The binder, a nanobody, covered a surface of dihydrofolate reductase from Myxococcia made up of a short helix, a neighbouring loop with acidic side chains, and a hydrophobic patch beside them. All structures and binding outcomes described here came from computation, and none was measured experimentally.

Target sequence: MRVSLIAAAASNGVIGLDGEIPWTLPDDQRFFRDQTSGHCIVIGRKTFDSIGKALPGRKNLVLSRRPHEPVADVEFFVDLPSAITWARDQAVAHCFIAGGEAIYREGLALADSIYLTRVDAEPEGDTRFPDIDEEIWECVDRRPHKIDARHAHTFAIETWARRI

Starting nanobody sequence: QVQLVESGGGLVQAGGSLRLSCAASGSLSSINTVGWYRQAPGKQREVVATSYATGVTDYADSVKGRFTISRDNDKNTVDLQMNNLKPEDTADYYCRAAFVLPNLTSLSYWGQGTQVTVSS

Backbone model:
């Protein structure tokens, strides 16, 4: 089973301030959907409670210590290791860890790859994507994206692989 | 576009109660999360109470058991009942409505705020 982190972060590492980000990137939203559709996604309890349902076309693995009523296409786990173990036992081909900060930080030890959208901005923030140790990780692909009518920021979609 | 207007702030003595109300000018049916935030002078803005799309509510530890968030989808309002108020609750209070985007990021709308002053 492949395990990947998927995130968007500013140049200064910020992923949020008060649960909000200062950009809207339709082409990154499309990239996220295209990468994760047909696979498993790991999300935190607050993210799930905010959307109120499973993300369509994906098996949702929700990290929560609270009891939840059964939801179609959702499995609940108390921690990240138990979610990953369950996905592996189900013969899942690819599992995506979609945050937030604490889940990304824990997921770095488990992941084989990182899909990181790096946004050219330096906002204030209270949550950050963890530092990528370049002794462990190598950037193996970078696809830049310019400002256009729908995008107020330049960004690049980076793919990181664990060094052999 | 959603506009949010807070009301119900004012001056109250310690131990008193206030009810804050947040009225939305647009439809709340697509809103995933609503909440109340506060900012005291010289301090960072902090979350007070959150009502999620699932009906789950969360509270800051400093207000648990004293504050209650409620949502009325028929009136397009979000209320914060504040009981047993303390001087430390003195702040500007802001309403927030948030939408979760397809990449799990949030787009938020904020009210202009209502001031609460708790005198000793």
């Amino acid at each position: 089973m492949r395990v990947s982190l998927i995130a968007a972060a500013a140049s200064n590492g910020v992923i949020g301030l008060d649960g909000e980000i200062p950009w809207t990137l339709p082409d990154d939203q499309r990239f996220f959907r295209d990468q994760t559709s047909g696979h498993c996604i790991v999300i935190g309890r607050k993210t799930f409670d905010s959307i109120g349902k499973a993300l369509p076309g994906r098996k949702n693995l929700v990290l929560s210590r609270r009891p939840h009523e059964p939801v179609a296409d959702v499995e609940f786990f108390v921690d990240l290791p138990s979610a990953i173990t369950w996905a592996r036992d189900q013969a899942v081909a690819h599992c995506f860890i979609a945050g937030g900060e604490a889940i990304y930080r824990e997921g770095l030890a488990l992941a084989d790859s990182i899909y990181l959208t790096r946004v050219d901005a330096e906002p204030e923030g209270d949550t950050r994507f963890p530092d990528i140790d370049e002794e462990i990780w190598e950037c193996v692909d970078r696809r830049p994206h310019k400002i256009d009518a729908r995008h107020a920021h330049t960004f690049a979609i980076e793919t990181w692989a664990r060094r052999i | 576009q959603v506009q949010l207007v807070e009301s119900g702030g004012g001056l109250v003595q310690a131990g008193g109660s206030l009810r804050l109300s947040c009225a939305a000018s647009g439809s709340l049916s697509s809103i995933n999360t609503v909440g109340w935030y506060r900012q005291a002078p010289g301090k960072q803005r902090e979350v007070v109470a959150t009502s999620y799309a699932t009906g789950v509510t969360d509270y800051a530890d400093s207000v648990k058991g004293r504050f209650t968030i409620s949502r009325d989808n028929d009136k397009n309002t979000v209320d914060l009942q504040m009981n047993n108020l303390k001087p430390e609750d003195t702040a500007d209070y802001y309403c927030r409505a948030a939408f979760v985007l397809p990449n799990l990021t949030s787009l938020s709308y904020w009210g202009q705020g209502t001031q609460v002053t708790v005198s000793s």

Residues are numbered sequentially along each chain, not by an antibody convention. In the starting model, CDR1 and CDR2 lay against the target helix R45–I51, while CDR3 and part of the framework met the target loop D18–E20. The tip of CDR3 reached target D28, Q29, F32 and L55. Each variant carried substitutions in the nanobody and was compared with the template, the best design up to that point.

R96→S, in CDR3, was predicted to be strongly deleterious. The arginine had hydrogen-bonded to the backbone of target D18, and the variant had no reliable bound pose. Serine probably lacked both the reach and the positive charge that suited this acidic loop.

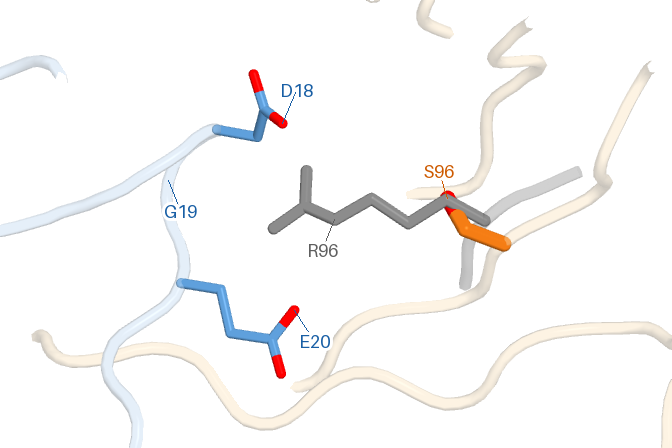
R96→S near target D18, G19 and E20, with the old side chain gray, the new one orange and target residues blue. The close-ups each come from a single predicted structure, whose polar contacts are dashed; a bond that most other predictions lack is treated as absent in the text.

Y52→L + R96→N also proved strongly deleterious in prediction. The CDR2 tyrosine had rested against target D49 and S50, and without it and the arginine the binder could not be placed with confidence. Loss of R96 might have sufficed, so the effect of the leucine remained unknown.

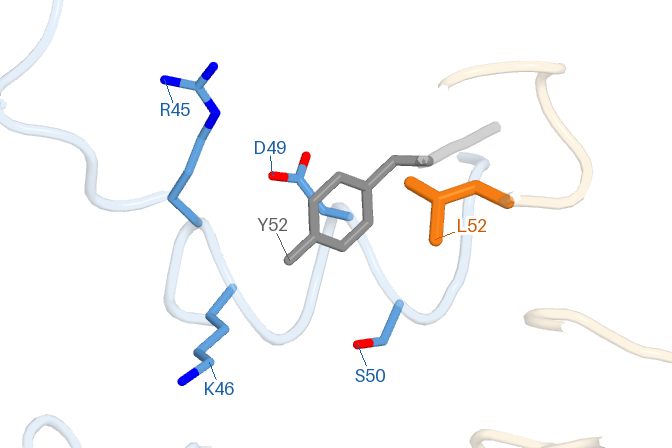
Y52→L beside target R45, K46, D49 and S50.

N103→R, at the tip of CDR3, was predicted to be deleterious. The asparagine had hydrogen-bonded to target D28 and touched Q29 and F32. Arginine formed a salt bridge with D28 and reached target A7 and A8, but binder T33 lost its bond to S50, P102 left Q29 and L104 left F32. The longer side chain apparently gained its contacts at its neighbours' expense.

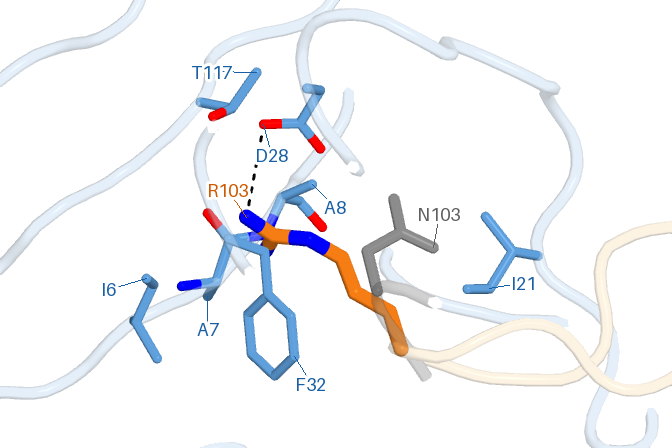
N103→R among target A7, A8, D28 and F32.

T33→V + T57→I was predicted to be beneficial and became the template. In CDR1, valine replaced a hydrogen bond to target S50 with packing against the same residue, while position 57 in CDR2 made no persistent contact before or after. Binder V100 lost touch with target I51, and S106 lost its bond to the G19 backbone. These contacts did not readily explain the gain, and neither substitution could be credited alone.

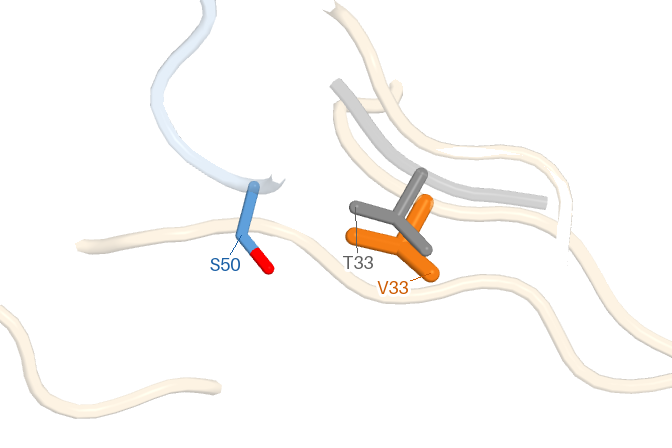
T33→V next to target S50.

For Y52→E + D58→S, the predicted effect was strongly deleterious. In the template, the tyrosine lay against target K46, D49 and S50, and the aspartate, also in CDR2, formed salt bridges with target R45 and R66. No credible pose remained. Serine gave up the charge pairing and glutamate would have put negative charge near D49, so either could have been responsible.

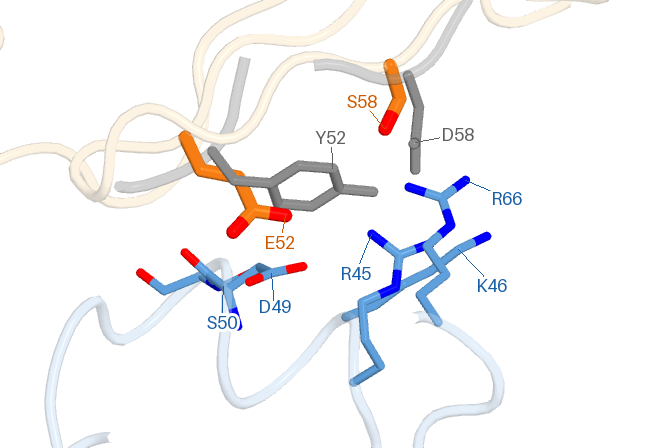
Y52→E + D58→S overlaid on the template's pose, with target R45, K46, D49, S50 and R66.

T54→E, in CDR2, was predicted to be highly deleterious. Threonine had packed against target F48, D49 and G52 and bonded to D49 through both backbone and side chain. Glutamate kept only the G52 contact, and the return of the binder's V100 and S106 contacts did not compensate. A long acidic side chain was presumably a poor neighbour for D49.

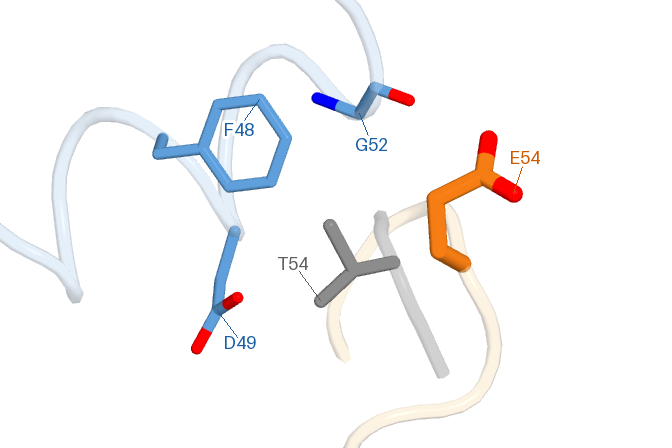
T54→E beside target F48, D49 and G52.

A53→P + N103→D was likewise strongly deleterious by prediction. Proline, in CDR2, packed against target D49 and S50, but the backbone hydrogen bonds from binder positions 53 and 54 to D49 disappeared. Aspartate still touched target Q29 and F32, yet placed a like charge beside D28, where asparagine had formed a hydrogen bond. Either change could have outweighed the recovered V100 and S106 contacts.

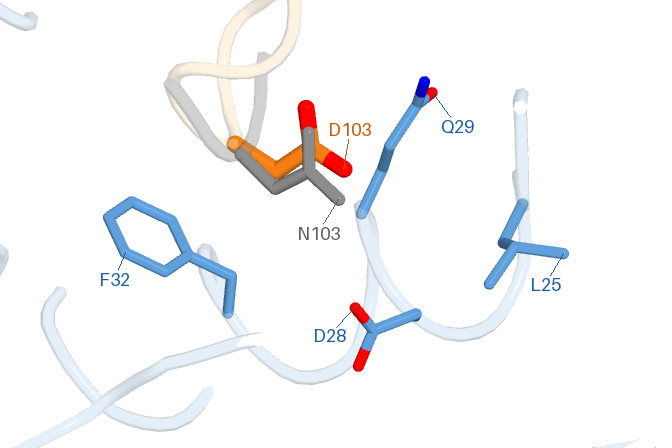
N103→D with target L25, D28, Q29 and F32.

A53→P + L101→V + P102→F had a strongly deleterious predicted effect. In CDR3, position 101 stayed at the margin of the interface, and phenylalanine met target L55 where proline had met Q29. Binder positions 53 and 54 again lost their backbone bonds to D49. This recurrence implicated P53, which has no amide hydrogen and restricts the backbone, although it was never tried alone.

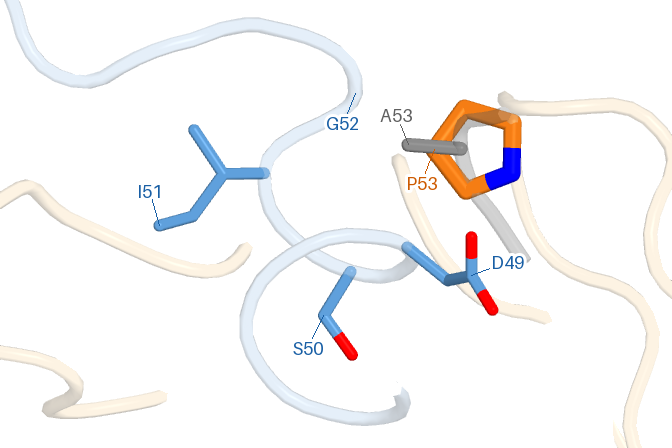
A53→P against target D49, S50, I51 and G52.

A53→G + T105→S + L107→W was predicted to be severely deleterious. Alanine had made a backbone bond to target D49, while in CDR3 T105 packed against target I21 and L107 only grazed it. The variant had no dependable pose. A more flexible CDR2, reduced packing or the bulk of tryptophan might each have contributed.

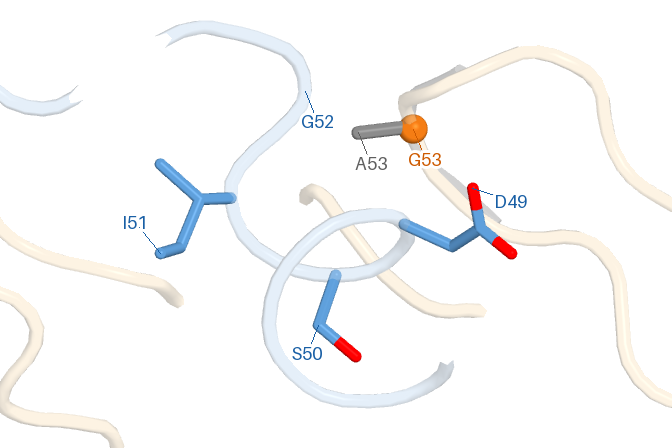
A53→G overlaid on the template's pose, near target D49, S50, I51 and G52.

Y52→L + T105→V + S106→L was also computed to be strongly deleterious, and its position on the target was uncertain. It removed the aromatic ring from the target helix and the hydroxyl groups from CDR3 residues near target G19, E20 and I21. Hydrophobic replacements may have suited these partly polar surroundings poorly.

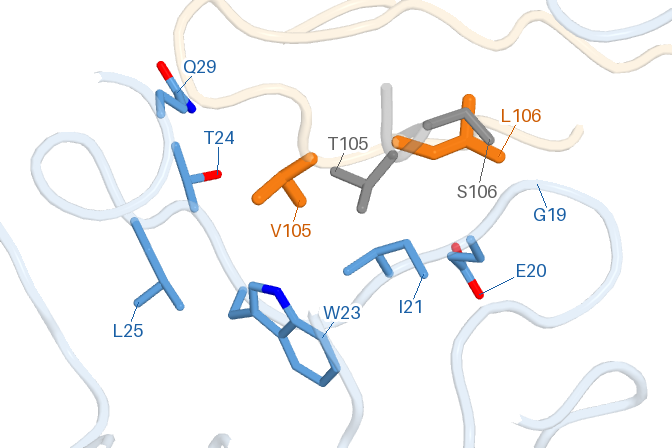
T105→V + S106→L overlaid on the template's pose, with target G19, E20, I21 and Q29.

N103→L was predicted to be strongly deleterious on its own. Leucine resembles asparagine in shape but could not keep the hydrogen bond to target D28, and no trustworthy pose emerged. Together with the arginine variant, this suggested that the position preferred a compact, polar side chain.

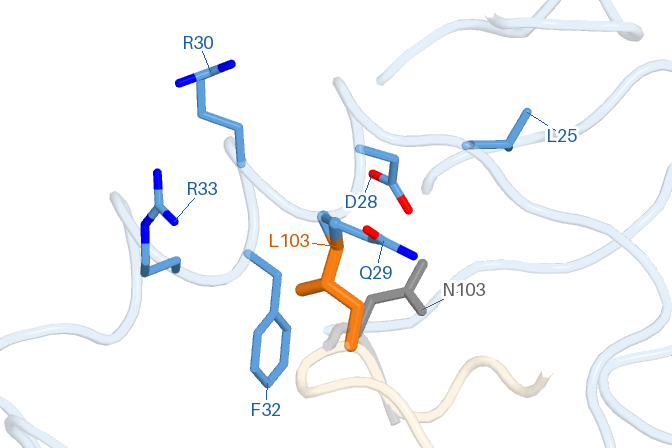
N103→L near target D28, Q29 and F32.

With D58→Q + S106→D, the prediction was again strongly deleterious, and the binding mode was unresolved. Glutamine could not replace the salt bridges to target R45 and R66. Serine had only brushed target G19, E20 and I21, but an aspartate there might have been repelled by E20.

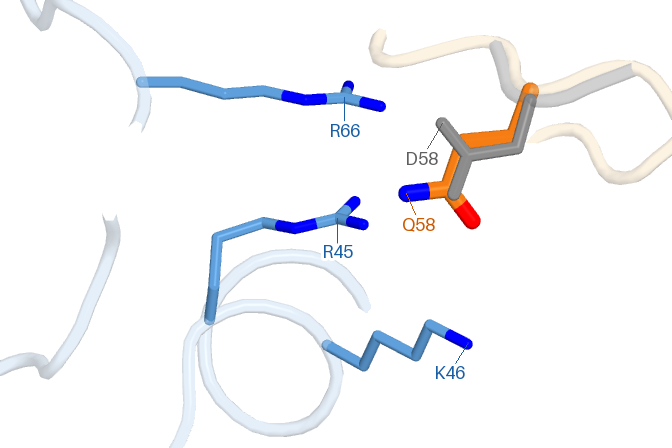
D58→Q overlaid on the template's pose, with target R45, K46 and R66.

L104→A + S106→D was predicted to be highly deleterious as well. The CDR3 leucine had nestled among target F32, T47, I51 and L55, a largely hydrophobic patch that alanine was probably too small to fill. No convincing pose was found, though the accompanying aspartate prevented a firm attribution.

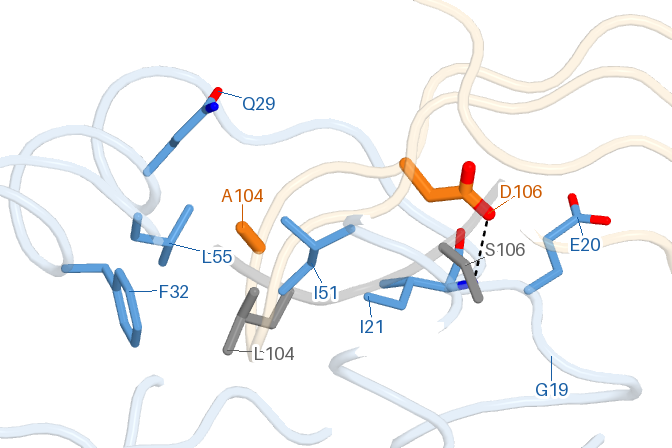
L104→A + S106→D with target G19, E20, I21, F32, I51 and L55.

Y52→H + R96→H came out as strongly deleterious in prediction and left the pose uncertain. Histidine offered a smaller ring against target K46, D49 and S50, and a shorter, mostly neutral side chain near D18 and G19. R96 touched that loop only lightly in this template, but its charge may still have mattered.

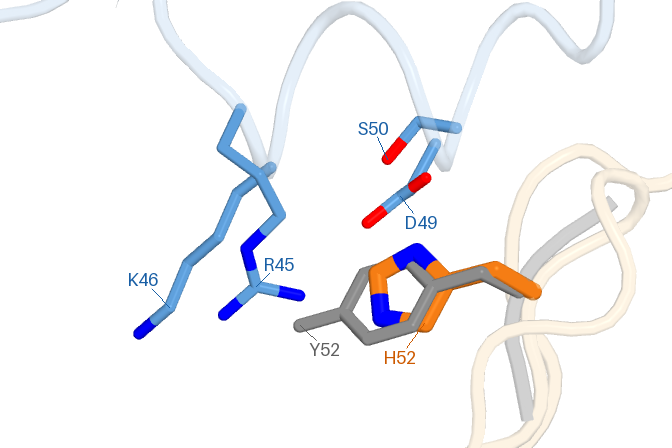
Y52→H overlaid on the template's pose, beside target R45, K46, D49 and S50.

A53→I was predicted to be beneficial, and it was carried into the template. Unlike proline, isoleucine preserved the backbone bond to target D49, and it added packing against S50 and I51. Binder V100 regained I51, although T54 lost contact with F48 and G52. The gain plausibly came from adding nonpolar surface while keeping the backbone pairing.

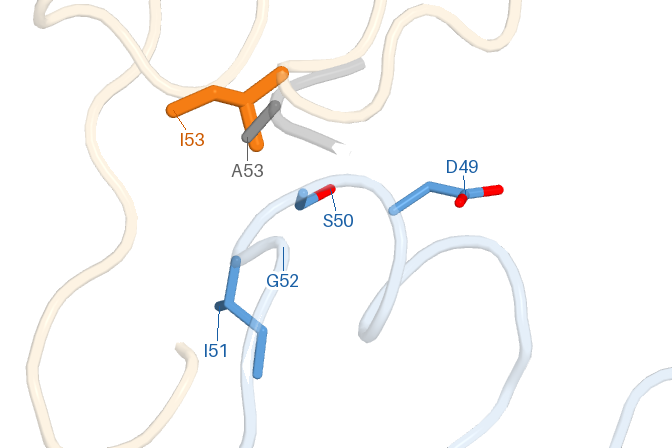
A53→I against target D49, S50, I51 and G52.

A98→R + N103→D + L107→T, all in CDR3, had a beneficial predicted effect and was retained. Alanine had made no lasting contact, whereas arginine hydrogen-bonded to the backbone of target G19. Binder R96 also gained packing against D18 and a salt bridge with E20. D103 gave up the asparagine's contacts with target D28 and F32 and only skimmed Q29, while position 107 remained peripheral, shifting from target T24 to E20. In CDR2, T54 regained F48 but lost its backbone bond to D49, and Y52 and I53 left S50. Closer engagement of the acidic loop was a likely explanation, with D103 perhaps tolerated because it now lay away from D28, but no substitution was isolated.

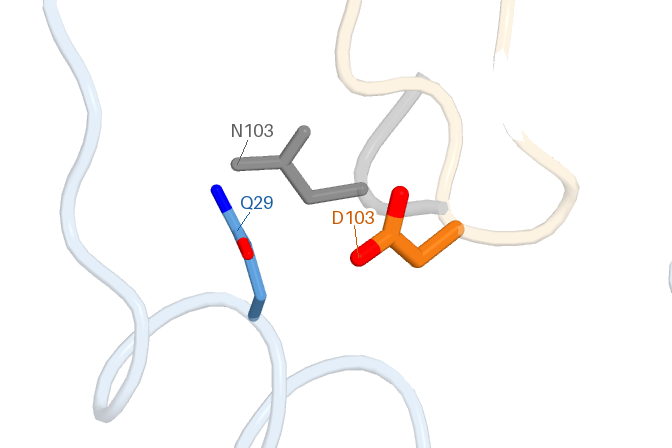
N103→D near target Q29, with the previous binder overlaid on the new pose.

This design was the best overall, combining T33→V + A53→I + T57→I + A98→R + N103→D + L107→T. Its interface was modelled with confidence, and it was predicted to be far better than the starting nanobody.

Final nanobody sequence: QVQLVESGGGLVQAGGSLRLSCAASGSLSSINVVGWYRQAPGKQREVVATSYITGVIDYADSVKGRFTISRDNDKNTVDLQMNNLKPEDTADYYCRARFVLPDLTSTSYWGQGTQVTVSS

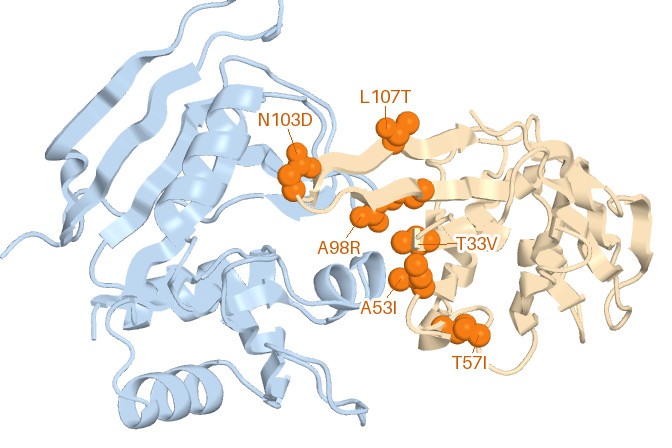
The final complex, with the target pale blue, the binder pale orange and the side chains that differ from the start as orange spheres.

Along the target helix, the predictions favored a CDR2 that paired its backbone with D49, using a hydrophobic isoleucine at binder position 53 to cover I51 and a small, hydroxyl-bearing threonine at 54. At the target's acidic D18–E20 loop they favored long, positively charged side chains, namely R96 and, less certainly, R98. The best design also kept the aromatic Y52 on the helix, the acidic D58 against target R45 and R66, and the hydrophobic L104 among target T47, I51 and L55. Every variant replacing one of these three fared much worse, though always alongside other substitutions.

The predictions disfavored shortening R96, placing glutamate at 54, and putting arginine or leucine at 103, where compact polar residues were accommodated. Proline or glycine at 53 and aspartate at 106 appeared only in deleterious combinations and also looked best avoided. New contacts were no guarantee of predicted benefit when they disturbed those already in place.